# Nanobody variants against a bacterial SnoaL-like domain-containing protein

The target was a bacterial SnoaL-like domain-containing protein: MEQSLNEILSAKNDMVKKGQIVEATEKFFAPNVRTIDFDGTVTNGKSEMLAKMQGFAGAIAAVNGITMHHTSLNGNISFAEFTFDFDMKDGSKIFWHEILRSVWENGKIVEEQYFKS

The starting nanobody, numbered sequentially along its chain, was: QVQLVESGGGVVQPGRSLRLSCAASGFPISSYLMGWYRQAPGKQRELVASIGSIDDSTNYADSVKGRFTISRDNSKNTMYLQMNSLKPEDTAVYYCARSRWSVKRRGLSVDYWGQGTQVTVSS

Co-folded model of the target and the binder:
Amino acid sequence: MEQSLNEILSAKNDMVKKGQIVEATEKFFAPNVRTIDFDGTVTNGKSEMLAKMQGFAGAIAAVNGITMHHTSLNGNISFAEFTFDFDMKDGSKIFWHEILRSVWENGKIVEEQYFKS
Amino acid sequence: QVQLVESGGGVVQPGRSLRLSCAASGFPISSYLMGWYRQAPGKQRELVASIGSIDDSTNYADSVKGRFTISRDNSKNTMYLQMNSLKPEDTAVYYCARSRWSVKRRGLSVDYWGQGTQVTVSS
Repeated sequence: MEQSLNEILSAKNDMVKKGQIVEATEKFFAPNVRTIDFDGTVTNGKSEMLAKMQGFAGAIAAVNGITMHHTSLNGNISFAEFTFDFDMKDGSKIFWHEILRSVWENGKIVEEQYFKS
Repeated sequence: QVQLVESGGGVVQPGRSLRLSCAASGFPISSYLMGWYRQAPGKQRELVASIGSIDDSTNYADSVKGRFTISRDNSKNTMYLQMNSLKPEDTAVYYCARSRWSVKRRGLSVDYWGQGTQVTVSS
């Protein structure tokens, strides 16, 4: 039985809510994924994105909260809205109200773009 | 001061194995994202494998997955790359790297590189 894209999206969002960002990247990103960060910086390839997520996860001192707000799916494009609230090991804080725009192909993300307020 | 010293490179026939070592000093290897990169002649330096600081999560380029294994021994402050089933396309200079994630940039960058060790796979 094939999983619907709604079910796949829900599974990814659940992993993100739990702070399992390296695991979500491994499970849901296509090998040739392309990501675009807040400042327009492009990361090409799943292995490069995994390294980025490994580095980010290692820089977190405390997870104060991860809140999922709204999601939508239309065809193969999804939007997920989160607030991330972290204390970082260098003493700084992250408080990001973020939207993730994902383009899906064959149950995997081929492009993801991040926006914050 | 931070130092990264690679060793274990050489010339081998296809199908053989090599083990690279990266001896680190000036910092605990367990506290950083560590990685192996390679650069073939005329090509850009590319990530081969990385190992995370939190749970030792590993990550591999598709071209080496299943053949290469990254590991580290925190008691010796040393990272390893076991390279099995070597192919001519694995020929490159291999670099040990320490990476830091910048909150301000929301990005990963290598802040220290080793000098590199040559791996040549030819018949």

All structures and binding changes described here were computed predictions, not experimental observations.

## 1. G52N, N59P and R106V

With G52N, N59P and R106V applied to the starting design, predicted binding was reduced. In CDR2, Gly52 had only grazed target Gln54, while Asn59 had hydrogen-bonded to the backbone of target Ser47 and rested against Ser47 and Leu50. In CDR3, Arg106 had formed salt bridges with target Asp37 and Glu98 and lain against Phe38, Trp96 and Tyr114.

The variant could not be placed reliably on the target. Proline cannot donate a hydrogen bond and valine cannot form a salt bridge, so either loss could have mattered, but the three changes were not separated. The starting design remained the current lead.

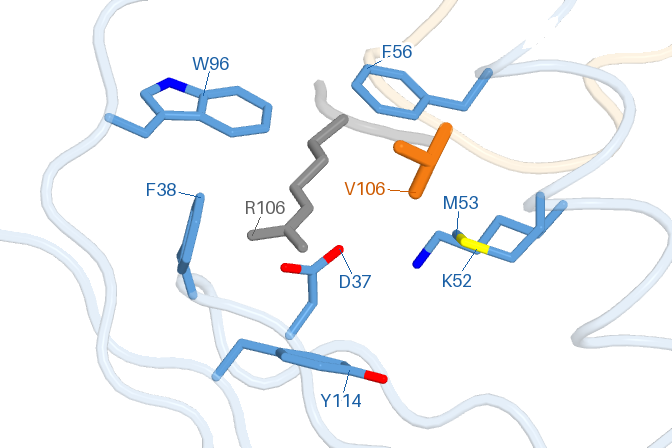
R106V laid onto the earlier design's pose, with the old side chain gray, the new one orange, and target residues including Asp37, Phe38 and Trp96 blue. In every panel, a dashed line is a polar contact in that particular model; the text goes by what most predictions agree on, which may be fewer bonds.

## 2. S109T

In the S109T variant, modelled binding was stronger than in the current lead. Neither serine nor threonine at this CDR3 position kept a lasting contact with the target, although the binder's framework residue Leu47 gained one with target Glu48. Threonine's branched side chain restricts the backbone more than serine's does, so it may have helped indirectly by settling the loop. S109T was carried forward.

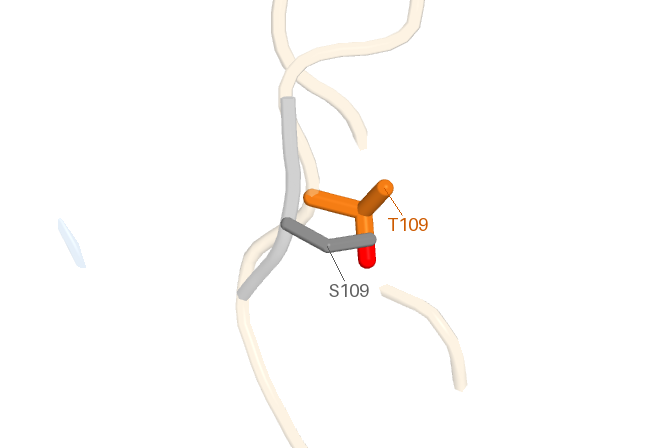
S109T, with no target residue near enough to be drawn.

## 3. N59D

With N59D in place, predicted binding was far weaker than for the current lead. Binder Asn59 had hydrogen-bonded to the backbone of target Ser47, and no dependable complex emerged with aspartate. Aspartate has nearly the same shape, but it lacks the amide NH2 that can donate to a backbone carbonyl. It would also bring a negative charge near target Glu26 and Glu48, which may have added to the cost.

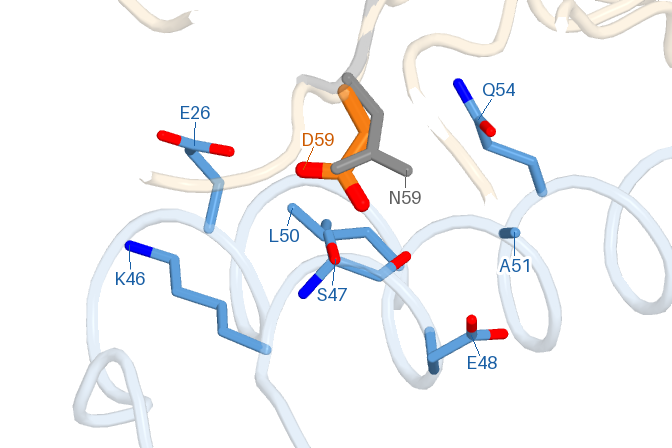
N59D laid onto the earlier design's pose, near target Glu26, Ser47, Glu48 and Leu50.

## 4. S57M

Swapping in S57M was predicted to leave the nanobody a much weaker binder. Ser57 in CDR2 had hydrogen-bonded to target Gln54 through both its backbone and its side chain. The methionine variant's position on the target was uncertain. A long, nonpolar side chain cannot replace the hydroxyl's bond, and its bulk may also have kept the binder's backbone from approaching Gln54.

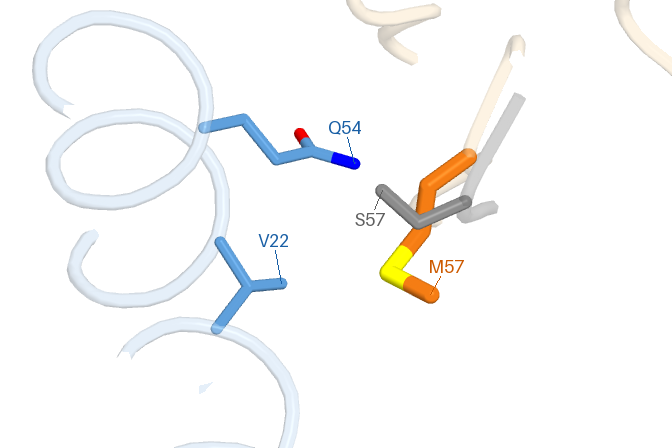
S57M beside target Val22 and Gln54.

## 5. T58A

The model suggested that T58A greatly hindered recognition of the target. Binder Thr58 had made only glancing contact with target Gln54, yet the alanine variant gave no trustworthy binding geometry. Direct contacts did not explain so large an effect. One possibility is that threonine, which favors an extended backbone, helped align its hydrogen-bonding CDR2 neighbors, Ser57 and Asn59.

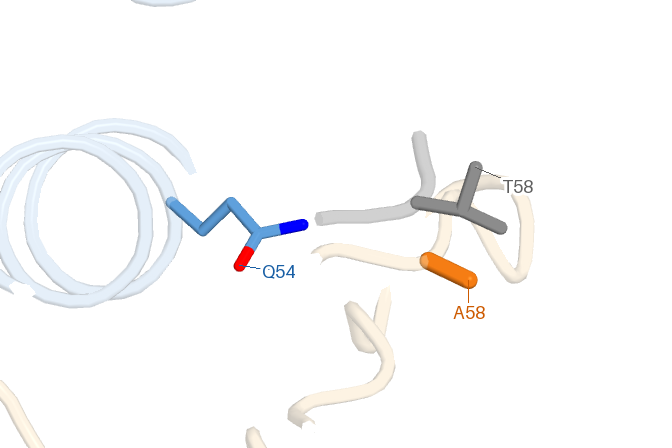
T58A with target Gln54.

## 6. W101D

With W101D applied, binding was expected to fall sharply. Trp101 in CDR3 had covered target Lys52, Gly55, Phe56 and Ala59, a helical surface where glycine and alanine leave room for a flat ring. No reliable complex was obtained with aspartate. A small, charged group would cover little of this mostly nonpolar patch and would be costly to remove from water, which probably contributed to the loss.

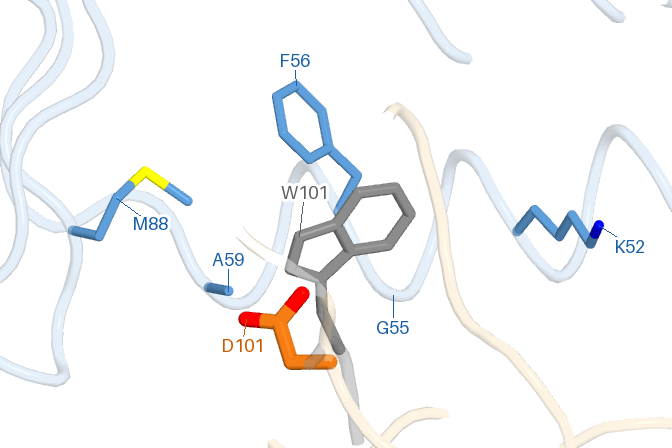
W101D among target Lys52, Gly55, Phe56, Ala59 and Met88.

## 7. L33I

In the L33I variant, computed binding was far weaker than in the current lead. Leu33 in CDR1 had sat against target Gln54 and Gly55, and the isoleucine variant could not be positioned with any certainty. The two residues are equal in size and similarly hydrophobic, but isoleucine branches closer to the backbone. That pointed to shape as the issue, perhaps because the fit against the helix at Gly55 left little slack.

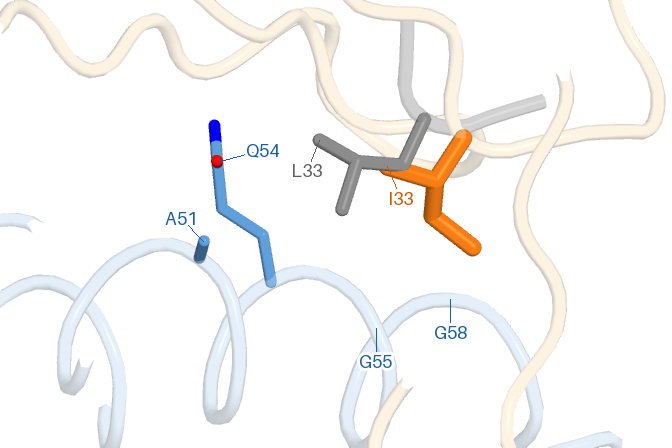
L33I facing target Ala51, Gln54, Gly55 and Gly58.

## 8. N59L

With N59L in place, modelled binding was much weaker than for the current lead. Binder Asn59 had combined contact with target Ser47 and Leu50 with a hydrogen bond to the Ser47 backbone. Leucine offers similar bulk without any polar group, and it yielded no convincing complex. Taken with N59D, this suggested that the position needed the amide's hydrogen-bond donor, and that filling the space was not enough.

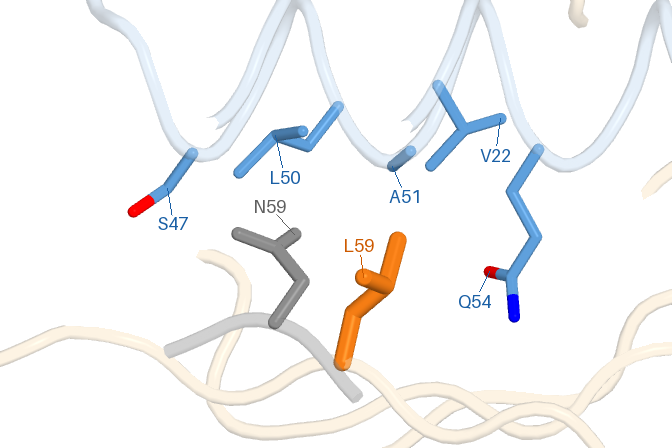
N59L near target Ser47, Leu50, Ala51 and Gln54.

## 9. I54T, V103Y and L108W

Swapping in I54T, V103Y and L108W left a far weaker binder in the prediction. Binder Ile54 had touched target Gly58, binder Val103 had met target Met88, and binder Leu108 had leaned on target Ala51 and Lys52. The variant's own contacts could not be established. One aliphatic side chain became smaller and more polar while the others became large aromatics, so lost hydrophobic contact and crowding were both plausible, with no single change identifiable as the cause.

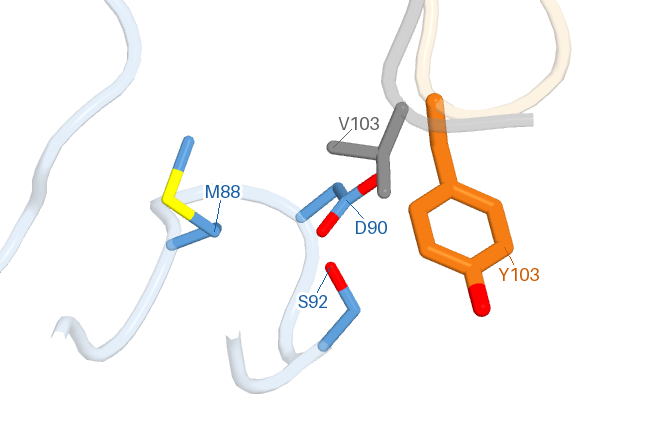
V103Y laid onto the earlier design's pose, beside target Met88, Asp90 and Ser92.

## 10. W101T

The model suggested that W101T hindered recognition of the target. Threonine kept tryptophan's contacts with target Gly55, Phe56 and Ala59 and added a hydrogen bond to the Gly55 backbone, but no longer reached Lys52. Elsewhere, binder Arg105 gained a salt bridge with target Asp39, and binder Arg106 met target Met53.

These additions did not make a better design. A small neutral residue seemed easier to accommodate than aspartate, but probably could not replace the broad face of an aromatic ring.

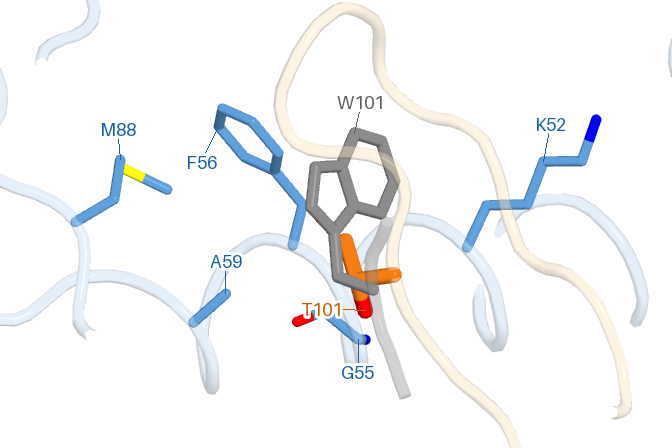
W101T with target Lys52, Gly55, Phe56 and Ala59.

## 11. L108Q

With L108Q applied, predicted binding was greatly reduced. Leu108 in CDR3 had rested on target Ala51 and Lys52, where the alanine methyl and the lysine's hydrocarbon stem can offer a nonpolar surface. The glutamine variant had no well-defined bound position. Placing a polar amide on that surface probably sacrificed a useful hydrophobic contact.

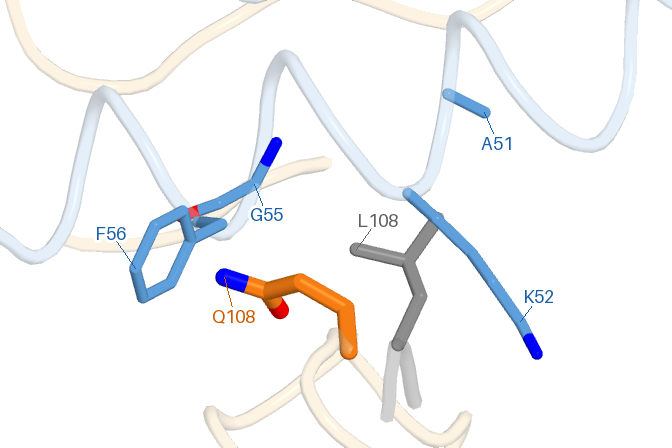
L108Q next to target Ala51, Lys52, Gly55 and Phe56.

## 12. T58Q, N59T and R106Y

In the variant carrying T58Q, N59T and R106Y, computed binding was far weaker than in the current lead. In that lead, binder Thr58 had skimmed target Gln54, binder Asn59 had bonded to the target's Ser47 backbone, and binder Arg106 had been in steady contact only with target Phe38.

No credible arrangement emerged for the variant. Positions 58 and 59 had each been sensitive to single changes, so the loss could not be assigned to the removal of arginine.

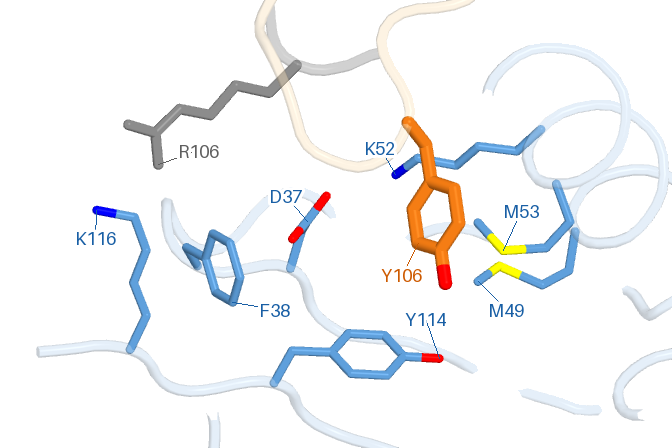
R106Y laid onto the earlier design's pose, near target Asp37, Phe38, Lys52 and Tyr114.

## 13. W101F

With W101F in place, predicted binding was far stronger than for the current lead. Binder Trp101 had spanned target Lys52, Gly55, Phe56 and Ala59, whereas phenylalanine touched just Gly55 and Phe56. Nearby, binder Val103 gained contact with target Ile94.

The smaller ring may have seated more comfortably on the helix and let CDR3 reach the adjacent strand. Together with the aspartate and threonine results, this suggested a preference for a compact, nonpolar aromatic. W101F joined S109T in the current lead.

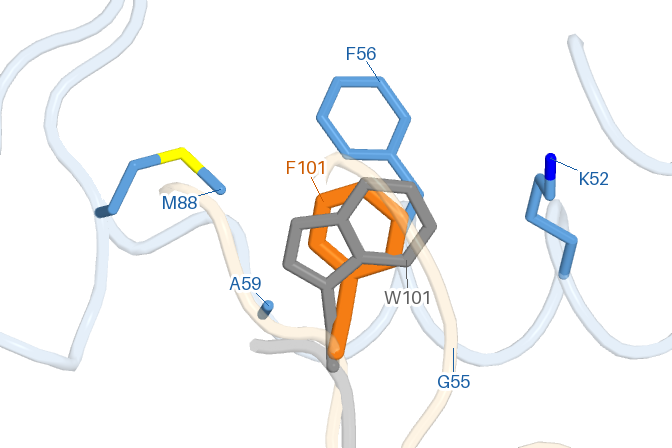
W101F among target Lys52, Gly55, Phe56, Ala59 and Met88.

## 14. L33Y, G52Q and S57H

Swapping in L33Y, G52Q and S57H was expected to make the nanobody a much weaker binder. All three binder positions had surrounded target Gln54: Leu33 lay against it and Gly55, Gly52 brushed it, and Ser57 hydrogen-bonded to it. The model could not settle on a complex for the variant. Every replacement was larger, so crowding around Gln54 was a reasonable explanation, although the individual effects were unresolved.

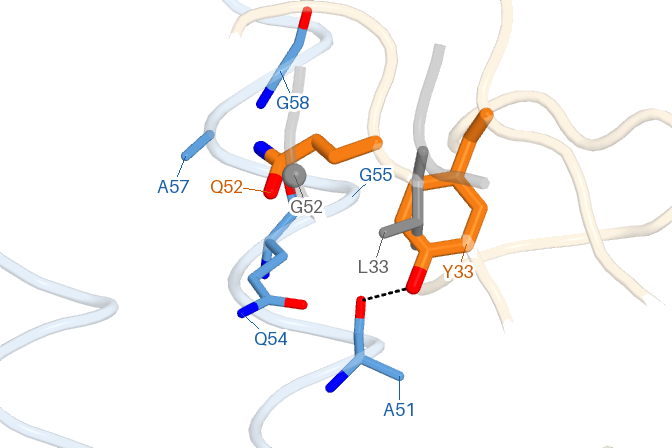
L33Y and G52Q near target Gln54, Gly55, Ala57 and Gly58.

## 15. L33E, I54L and D56N

The model suggested that L33E, I54L and D56N together severely hindered recognition. Binder Leu33 had contacted target Gln54 and Gly55, binder Ile54 had covered target Gly58, and binder Asp56 had no regular partner on the target. The variant's placement was too uncertain to read new contacts. A charge at the closely fitted position 33 was a plausible culprit, but the two CDR2 changes could also have contributed.

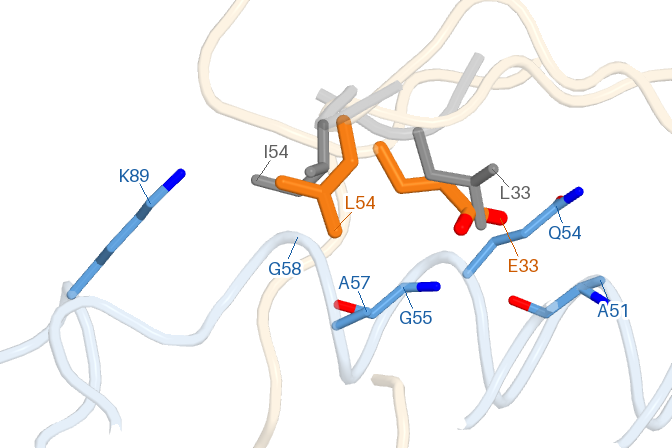
L33E and I54L with target Gln54, Gly55, Gly58 and Lys89.

## 16. S50E, I54W and S57R

With S50E, I54W and S57R applied, modelled binding dropped steeply. Binder Ser50 and Ser57 had both hydrogen-bonded to target Gln54, with binder Ile54 lying over target Gly58. No reliable bound structure resulted. Long, charged side chains in place of both serines, plus a bulky indole, may have prevented CDR2 from approaching the helix closely, though the effect belonged to the set as a whole.

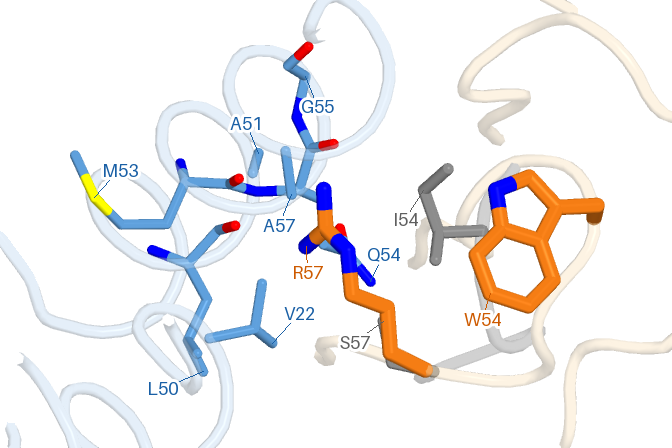
I54W and S57R laid onto the earlier design's pose, near target Leu50, Gln54, Gly55 and Ala57.

## 17. S102D, G107Q and V110H

In the variant combining S102D, G107Q and V110H, predicted binding was stronger than in the current lead. Gly107 in CDR3 had scarcely reached target Lys52, whereas glutamine hydrogen-bonded to target Asp37 and Lys52 and lay against Thr41. An amide can both donate and accept hydrogen bonds, which suits a site with an acid and a base. Binder positions 102 and 110 had no persistent target contact before or after.

Binder Phe101 also gained contact with target Lys52, and a close approach of like charges between binder Lys65 and target Lys46 disappeared. Gln107 offered the most visible explanation, but it was never tested alone. All three changes were carried forward.

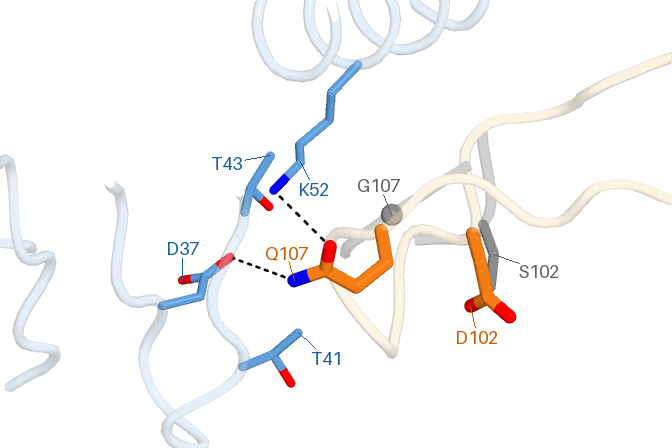
G107Q and S102D with target Asp37, Thr41, Thr43 and Lys52.

## 18. G52F

With G52F in place, computed binding was weaker than for the current lead. Where binder Gly52 had only brushed target Gln54, the new ring pressed against Gln54 and Ala57. However, binder Ser57 lost its hydrogen bonding to Gln54, and binder Leu33 traded contact with target Gly55 for Ala51. A new backbone hydrogen bond between binder Arg106 and target Lys52 evidently did not compensate. The ring seemed to gain its contacts by displacing more valuable ones.

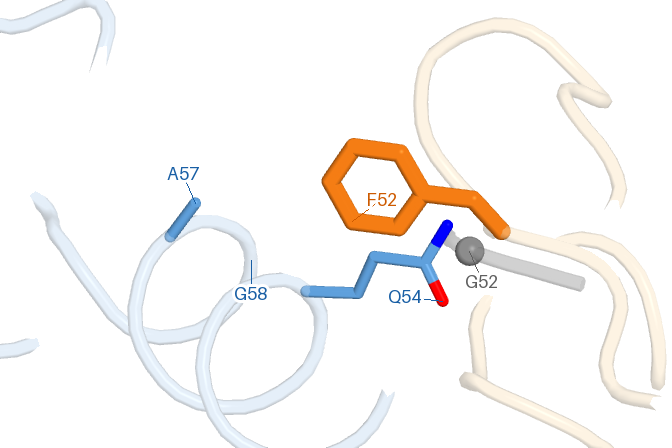
G52F beside target Gln54, Ala57 and Gly58.

## 19. V103L

Swapping in V103L was predicted to leave the nanobody about as good a binder as before. Leucine touched target Met88 and Ile94 just as valine had, while binder Phe101 lost a contact with target Trp96. This hydrophobic patch on the strands appeared to accept either aliphatic residue, with no reward for the extra carbon. The current lead kept Val103.

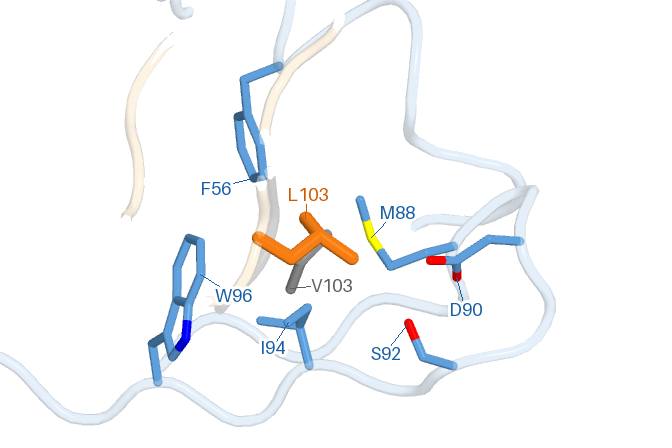
V103L near target Phe56, Met88, Ile94 and Trp96.

## The best design and what the target favored

The best design overall was variant 17, carrying W101F, S102D, G107Q, S109T and V110H. Its predicted binding was far stronger than that of the starting design, and its interface was modelled with confidence.

Its sequence was: QVQLVESGGGVVQPGRSLRLSCAASGFPISSYLMGWYRQAPGKQRELVASIGSIDDSTNYADSVKGRFTISRDNSKNTMYLQMNSLKPEDTAVYYCARSRFDVKRRQLTHDYWGQGTQVTVSS

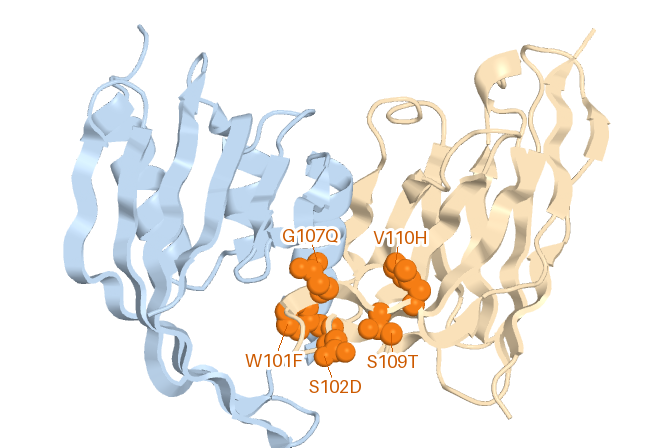
The whole final complex, with the target pale blue, the binder pale orange, and the side chains that differ from the start as orange spheres.

Along the target's helical stretch from Ser47 to Ala59, the predictions favored a close fit with well-placed hydrogen bonds. On the binder, that meant small hydroxyl side chains at Ser50 and Ser57 for target Gln54, room left by Gly52, and an amide at Asn59 for the backbone of target Ser47. Binder Leu33, Ile54 and Leu108 supplied aliphatic contact, supported by framework Leu47. Threonine was preferred at binder positions 58 and 109 despite little or no direct contact.

In CDR3, the predictions favored phenylalanine at 101 against target Gly55 and Phe56, and valine or leucine at 103 against target Met88 and Ile94. The best design met target Asp37 and Glu98 with the positive charge of Arg106, and bridged target Asp37 and Lys52 with the amide of Gln107, although neither position was varied alone.

The changes to avoid, according to the predictions, were added bulk around target Gln54, loss of the hydrogen-bonding amide at binder position 59, and polar or charged replacements at 101 or 108. Even isoleucine for leucine at 33 was strongly disfavored, so this surface appeared to demand a matching shape as well as suitable chemistry.